# Mutating a nanobody against a fungal CMD-like protein

The target is a carboxymuconolactone decarboxylase-like (CMD-like) domain-containing protein from Leotiomyceta, possibly just one domain of it.

Target sequence: MSAPTKTQNCLVPYVDIDAVPAEVAAAITHLPYRRNIFYLLGHSHGSFPRLMSVYANFFDGTRRILPLLDWQLVVLRISAALDAEYEWDVNAPVARINGMPEEKFAALKRSAGGGAEALAKEASFTERDRAILQLVDEQLATYTNTEKTVQQAKKLMTVEELVEVYIVLGVYALIARITKGLRIDLDGEIPGLEEHLNKVVTRD

Starting nanobody, 112 residues: EVQLVESGGGLVQAGGSLRLSCVASGITIEDSFMAWYRQPPGNERDWVATILGGITNYADSVKGRFTVSRDNAKNTLYLQMNSLEPEDTATYYCWDILNNIWGQGTLVTVSS

Predicted complex (target, then binder):
Amino acid sequence: MSAPTKTQNCLVPYVDIDAVPAEVAAAITHLPYRRNIFYLLGHSHGSFPRLMSVYANFFDGTRRILPLLDWQLVVLRISAALDAEYEWDVNAPVARINGMPEEKFAALKRSAGGGAEALAKEASFTERDRAILQLVDEQLATYTNTEKTVQQAKKLMTVEELVEVYIVLGVYALIARITKGLRIDLDGEIPGLEEHLNKVVTRD
Amino acid sequence: EVQLVESGGGLVQAGGSLRLSCVASGITIEDSFMAWYRQPPGNERDWVATILGGITNYADSVKGRFTVSRDNAKNTLYLQMNSLEPEDTATYYCWDILNNIWGQGTLVTVSS
């Protein structure tokens, strides 16, 4: 696989895969398709291979604590709330292939920034969805959560799931920050993407 | 301390099959970011495959012919090599990517 050849908007060059340590190159090419985000994060030789391991755990249904669609709900909410187009484009296909209803995508965008009242108006969200989204929305706005929000979430998920919501939030907000901050270029069409995603993102 | 020991190499005729093993100690293969590399005689090491979690990926030259798998009970990584060609002749290494530990390698010779 060759490196991306088209830097249009990105404020830094994408990594030259032939010029990085072998462990960085291995992490960039671990998936059977190319993503600009890996060539961007790959500048951090020490951190990126380990970050790739963290993201790979969420792809693996045997290791992921959150159900696949809850993981994707968090990621897509971050993307909607922070207007992170790259992250939305990367993750919406994963959610769609795995059965997220089309109305829920619209609801995620429509209700971002509208608080608990906006969440309550969206019929497509379950009680569990609203608990997850309230956690995410508060975190993005205030960097903490009210006790009420946490106690409601505890009624609807395990402690392990709750902690994983925060982990997903942190590591995917990282993606939103770097992609927006450095103005990442969209990946364009990826041949066979749906087939690739079915192989690499495994169900619960 | 992490140690990786490859085995299963040998002489095989073109079209044949071999299964290489990489026995690990000091790590748990199931949790590890691992790779297979090969070094043809007189050449640099070339990537063959990676595995992390349930995800595997392969070099184009071996796709459809080679398969990586694990036996977690034996803490062993495997490389199943089918439809071998003379161009597959190389010393094969397993690599623990994040610890940067290589095995000593196992020689595969494919005769025409």

The site is mostly helical. The binder's CDR1 loop pairs D31 with target R63 and lays F33 against target A26, A27 and H30. CDR2 surrounds that histidine and reaches target L31, A56, F59 and V200, while CDR3 rests on target A22, E23, P49 and R50. Numbering is sequential along each chain, with no antibody scheme.

Every structure and outcome here is computed, and none has been tested in the lab. Each mutant is built on and compared with the incumbent, the best design so far.

## 1. Will I51Y+I55V let the binder engage the target more strongly?

Prediction: No, about as strongly. Binder position 51 only grazes target H30 with either side chain. At 55, the shorter valine keeps target H30 and V200 but gives up L31 and F59, with no evident net cost for the pair. The starting design remains the incumbent.

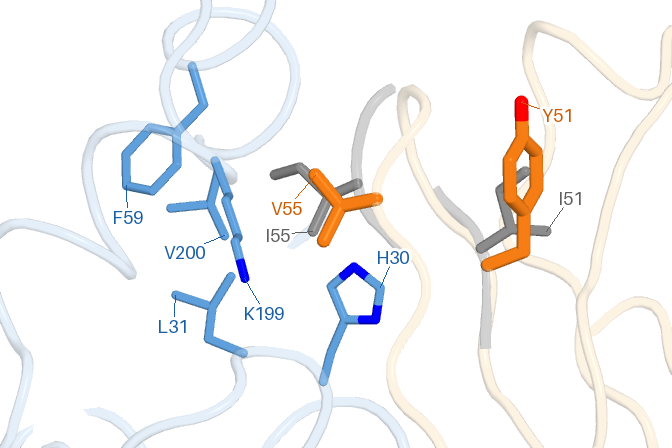
I55V and I51Y near target H30, L31, F59 and V200, with old side chains in gray, new ones in orange and target residues in blue. In every panel, a dashed line is a polar contact in that particular model; the text goes by what most predictions agree on, which may be fewer bonds.

## 2. Would G53A+I55F bind better or worse than the incumbent?

Prediction: Better. The methyl group of binder A53 meets target A56, where glycine only brushed D60. F55 lies against target L31, P32 and V200, trading away H30 and F59.

Target H30 also changes partners, leaving binder F33 and L52 for the framework residues Y37 and W47, with a hydrogen bond to Y37. Binder N57 loses its bond to the target T29 backbone. Added nonpolar bulk plausibly helps, though neither mutation can take sole credit. Both carry forward.

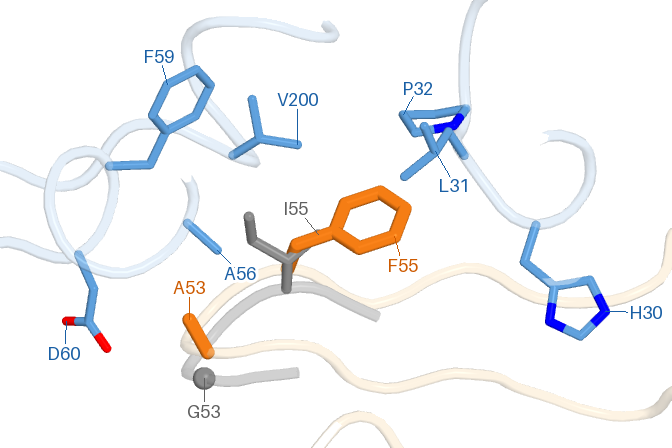
I55F and G53A beside target L31, P32, A56, F59 and V200.

## 3. How would F55Q change the interaction?

Prediction: It would weaken it greatly. The model can no longer place the binder reliably. Binder F55 sits among target L31, P32 and V200, greasy side chains that probably make poor company for a polar amide. Phenylalanine stays.

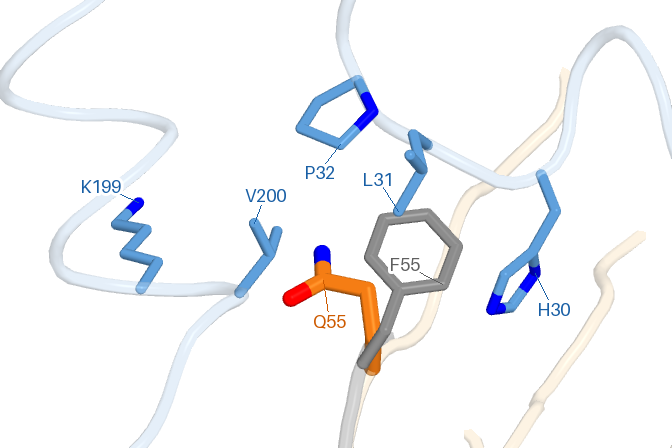
F55Q with target L31, P32 and V200.

## 4. Does G54V help or hurt?

Prediction: It helps. Binder G54 hardly reaches target D60 and K199, whereas valine nestles against F59, D60 and V200. Neighboring binder F55 also picks up target A56. Valine seems to fill vacant space along a largely hydrophobic patch, and it joins the incumbent.

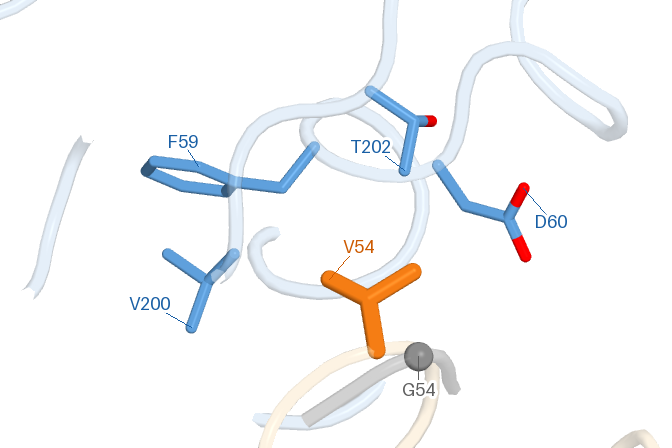
G54V beside target F59, D60, V200 and T202.

## 5. Will T50I+L98K make the binder hold on more strongly?

Prediction: No, far less strongly. No dependable complex emerges. Binder T50 hydrogen-bonds to target H30, which isoleucine's side chain cannot do. Binder L98 leans on target P49 and R50, so lysine would bring a positive charge close to an arginine. Either could be responsible, and both are dropped.

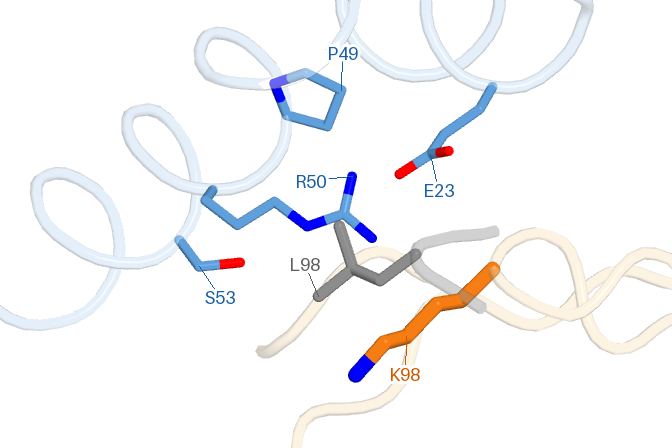
L98K near target E23, P49, R50 and S53.

## 6. If we ordered F55L+N57A, should we expect better or worse binding?

Prediction: Worse. Binder L55 keeps target F59 and V200 but swaps A56 for P32. By now binder N57 hydrogen-bonds to the backbone of target H30 and L31, and alanine offers only nonpolar contact with L31 and P32. Binder T50 loses its bond to H30 too, while V54 gains target T202. The blame cannot be divided, and the incumbent stands.

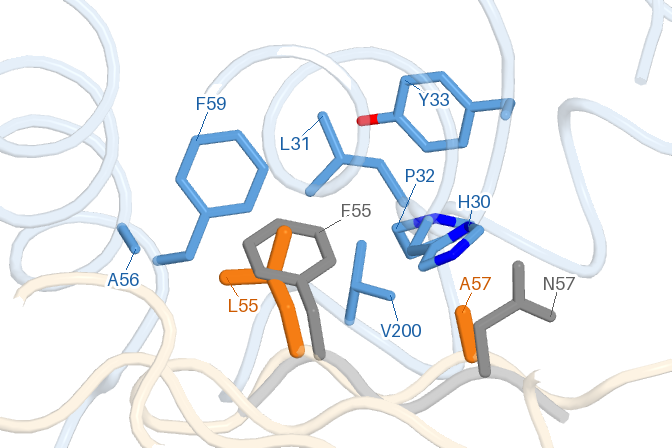
F55L and N57A with target H30, L31, P32, A56, F59 and V200.

## 7. What would L52F+T56K do to the interaction?

Prediction: It would weaken it. Binder F52 touches the same target M52, S53 and A56 as leucine, and position 56 stays peripheral, near target P32. Binder L98 loses its packing against target R50. The larger ring may nudge the binder out of place, but the contacts give no clear cause. Neither mutation is kept.

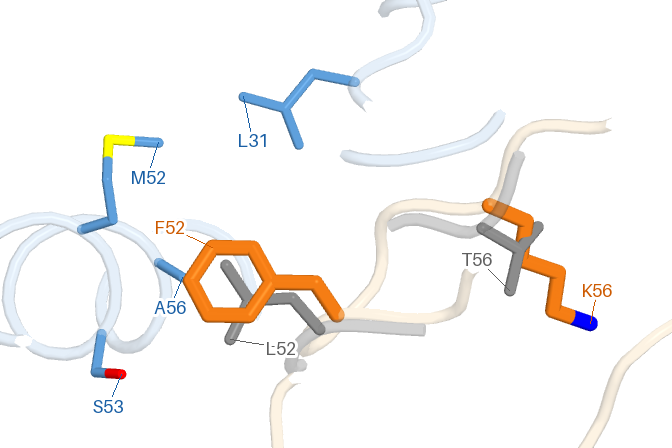
L52F and T56K, shown with target L31, M52, S53 and A56.

## 8. Is S32G+N57G a help or a hindrance?

Prediction: A help. Binder position 32 makes no lasting target contact before or after. G57 gives up asparagine's hydrogen bonds and only skims target H30, L31 and P32, yet binder F33, T50 and L52 all gain contact with target L31. Removing side chains may let the loops close around that leucine, outweighing the lost bonds. The pair carries forward, with the credit shared.

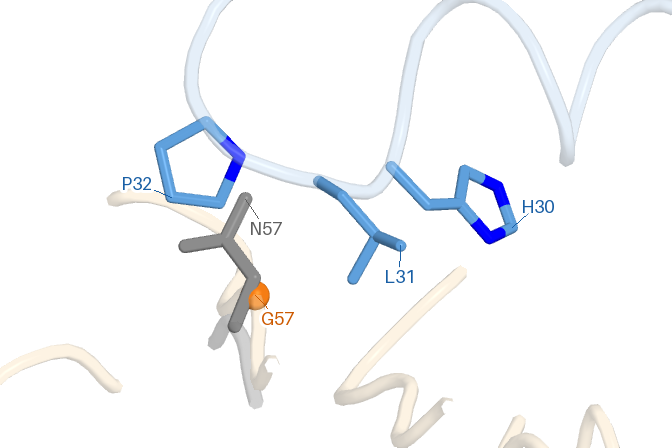
N57G beside target H30, L31 and P32.

## 9. Will I29V strengthen the binder's grip?

Prediction: Yes, it grips more strongly. Neither residue at this binder CDR1 position touches the target consistently, so contacts do not explain the gain. An effect on loop shape is one guess. V29 enters the incumbent.

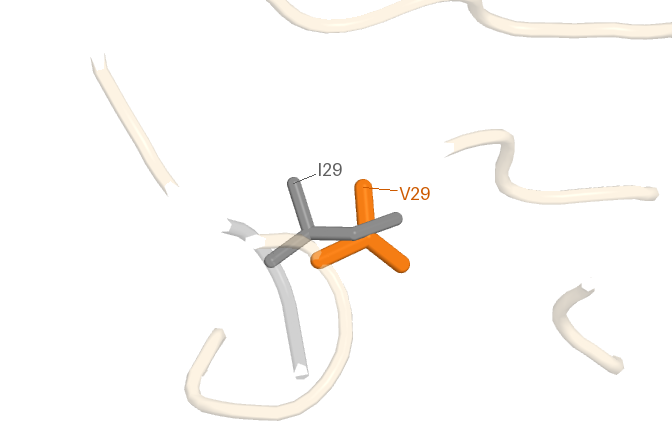
I29V, with no target residue close enough to draw.

## 10. Would a T28I version bind better or worse?

Prediction: Neither, it is about the same. Binder position 28 stays clear of the target, so the extra hydrophobic surface apparently finds no partner. T28 remains.

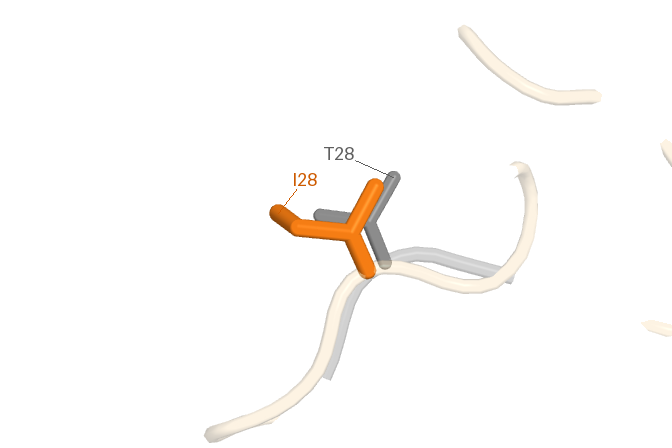
T28I, with no target residue near enough to show.

## 11. How would F55W affect the interaction?

Prediction: It would weaken it. Tryptophan keeps binder F55's contacts with target L31, A56, F59 and V200, adds P32, M52 and Y55, and hydrogen-bonds to the V200 backbone. Binder V54 gains target T202, but binder Y37 loses its hydrogen bond to target H30. The bigger ring may win local contacts at the expense of the overall fit. F55 stays.

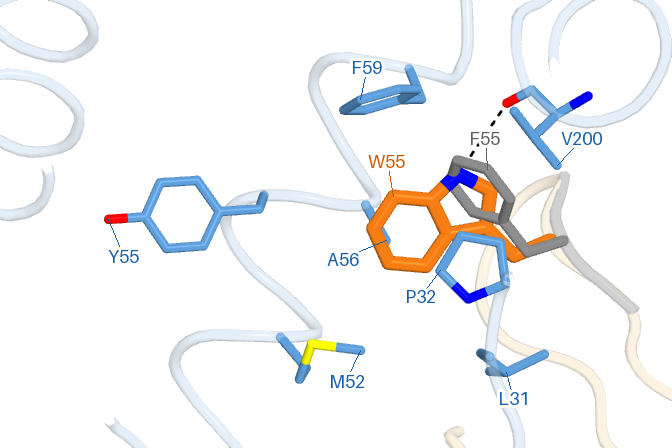
F55W among target L31, P32, M52, Y55, A56, F59 and V200.

## 12. Does D31N help or hurt?

Prediction: Neither. Binder D31's salt bridge to target R63 becomes a hydrogen bond from asparagine. A neutral polar partner appears sufficient here, and the incumbent keeps D31.

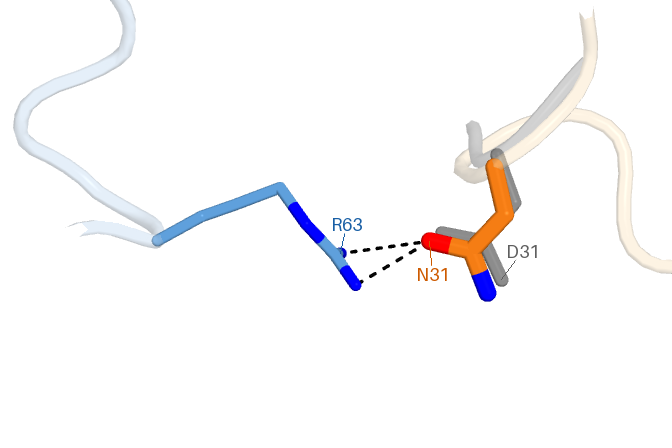
D31N with target R63.

## 13. Will L98D let the binder engage more strongly?

Prediction: No, far less strongly. The binder's placement becomes uncertain. Aspartate might look like a match for target R50, but binder L98 uses its backbone to bond with that residue and its side chain to press against P49 and R50. With the earlier lysine mutant also faring badly, this position probably needs nonpolar surface more than either charge. Leucine is retained.

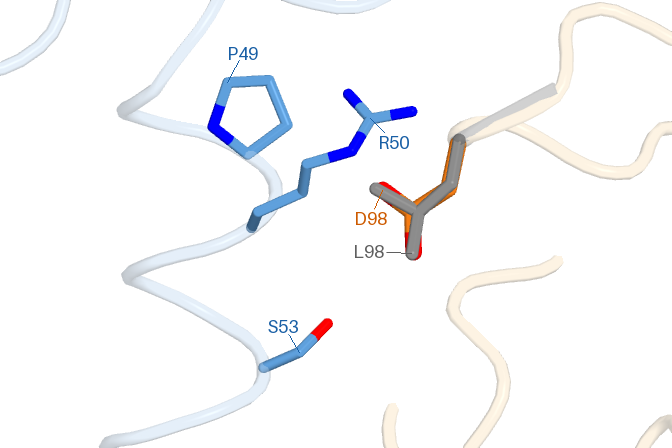
L98D laid onto the earlier design's pose, near target P49, R50 and S53.

## 14. Should an order of T50L+G57K bring better or worse binding?

Prediction: Far worse. The model finds no convincing way to dock it. Leucine removes the binder T50 hydroxyl that bonds to target H30, and lysine puts a long, charged chain where G57 skirts target H30, L31 and P32. Lost bonding and crowding are both plausible, and neither mutation is adopted.

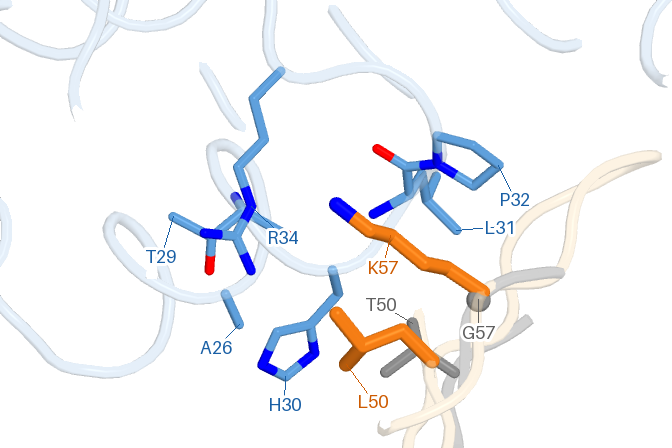
T50L and G57K laid onto the earlier design's pose, with target T29, H30, L31, P32 and R34.

## 15. How would Y58Q+N100E alter the interaction?

Prediction: It would weaken it greatly. No trustworthy binding arrangement remains, although binder Y58 only brushes target H30 and binder N100 only brushes target E23. Glutamate could repel E23, or tyrosine could be supporting CDR2, but such light contacts cannot settle the cause. The incumbent is unchanged.

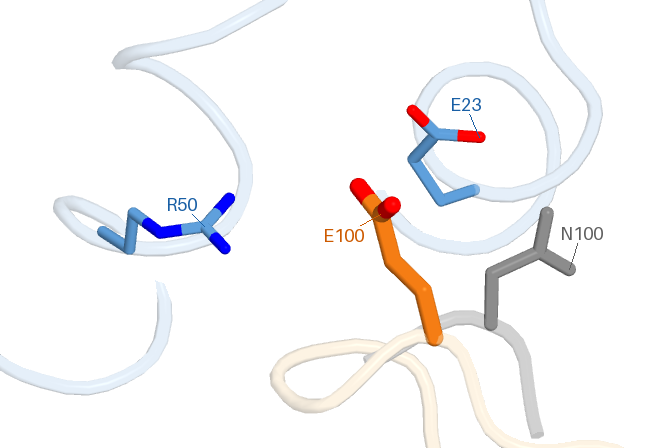
N100E near target E23 and R50.

## 16. Will F33Y+V54Y help or hurt?

Prediction: It hurts a great deal. Binder F33 lies against target A27, L31 and M52. Tyrosine keeps A27 and bonds to its backbone, but abandons the other two. Binder Y54 keeps target D60 and V200 while exchanging F59 for T202.

Binder F55 gains target P32, but the binder's Y37 bond to H30 and L52 contact with L31 disappear. Together the tyrosines seem too bulky or polar for these spots, and both are discarded.

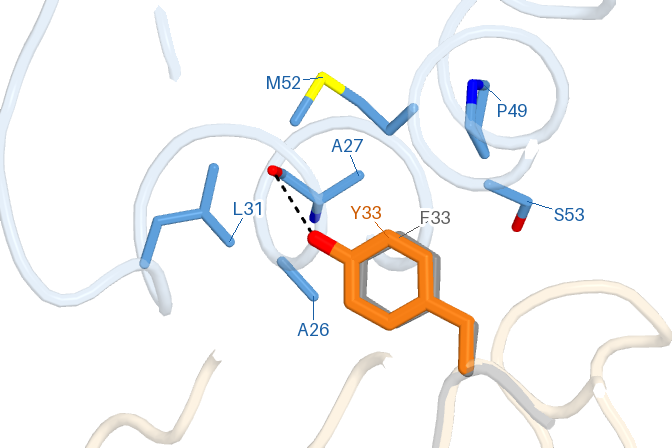
F33Y with target A26, A27, L31, P49, M52 and S53.

## 17. Will F33L+F55W give stronger engagement?

Prediction: No, far weaker. Binder L33 loses target L31 and M52 and only grazes A27, P49 and S53. W55 again spreads across the target and bonds to the V200 backbone, while binder Y37 and W47 both lose their hydrogen bonds to target H30. F55W alone was less damaging, which suggests that losing the F33 ring adds to the harm. Both phenylalanines stay.

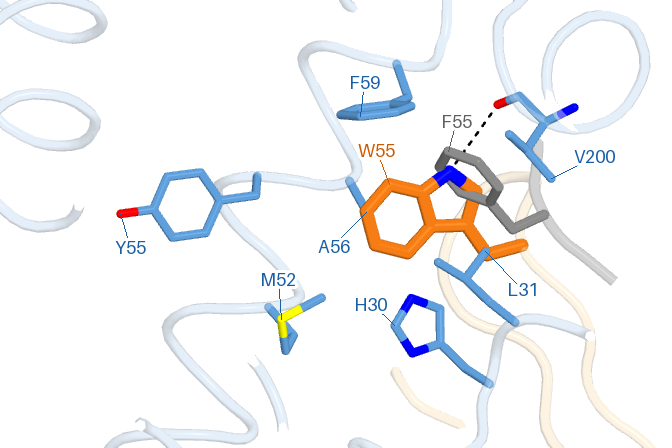
F55W among target H30, L31, M52, Y55, A56, F59 and V200.

## 18. Would F55I bind better or worse than the incumbent?

Prediction: Worse. Restoring the binder's original isoleucine keeps target F59 and V200 but replaces L31 and A56 with P32. Binder V54 gains target T202, while binder F33 loses target L31. Phenylalanine appears to span this patch better and is kept.

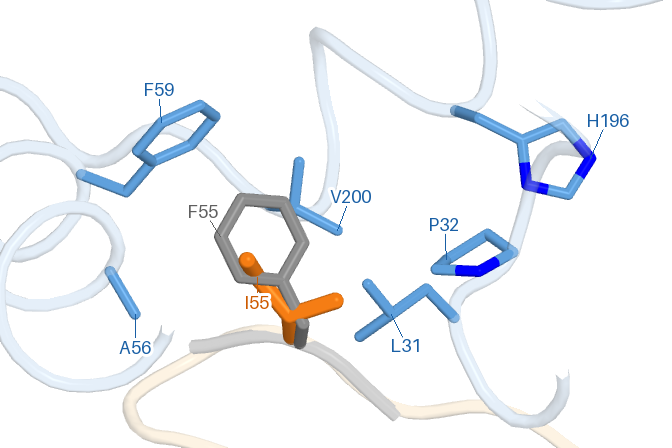
F55I beside target L31, P32, A56, F59 and V200.

## The final design

The overall best comes from mutant 9 and carries I29V+S32G+G53A+G54V+I55F+N57G. It is predicted to bind far better than the start, with a confidently modelled interface.

Final sequence: EVQLVESGGGLVQAGGSLRLSCVASGITVEDGFMAWYRQPPGNERDWVATILAVFTGYADSVKGRFTVSRDNAKNTLYLQMNSLEPEDTATYYCWDILNNIWGQGTLVTVSS

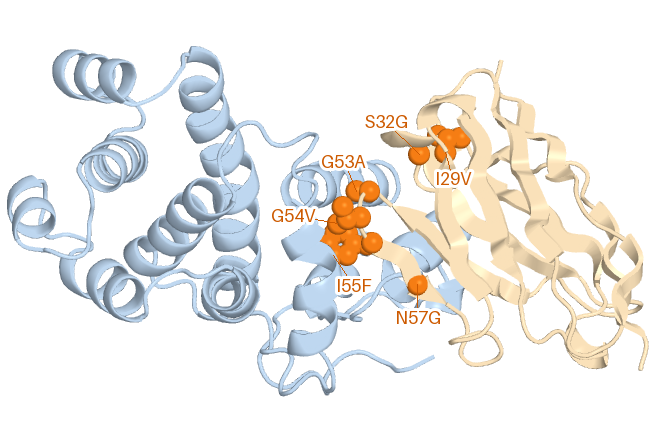
The final complex, with the target in pale blue, the binder in pale orange and side chains that differ from the start as orange spheres.

## What this target wants

The predictions favor well-fitted hydrophobic side chains against target L31, M52, A56, F59 and V200. Binder position 55 does best with phenylalanine, since glutamine, isoleucine and tryptophan each fall short as single mutations. Valine suits 54. A53, F33 and L52 complete the patch, though the evidence for them comes from paired mutations, as it does for glycine at 32 and 57.

Target H30 is the polar hub, hydrogen-bonded by binder Y37, W47 and T50, and several poorer mutants disturb those bonds. Binder E30 and D31 pair with target R63, although asparagine serves about as well at 31. In the binder's CDR3, W95 and I97 cover the helix around target E23, and position 98 favors leucine against target P49 and R50.

The models argue against charge at binder position 98 and a polar amide at 55, and they suggest caution about replacing F33 or T50, or crowding 54 and 57. Extra contacts appear to pay only when the fit around target H30 and L31 survives.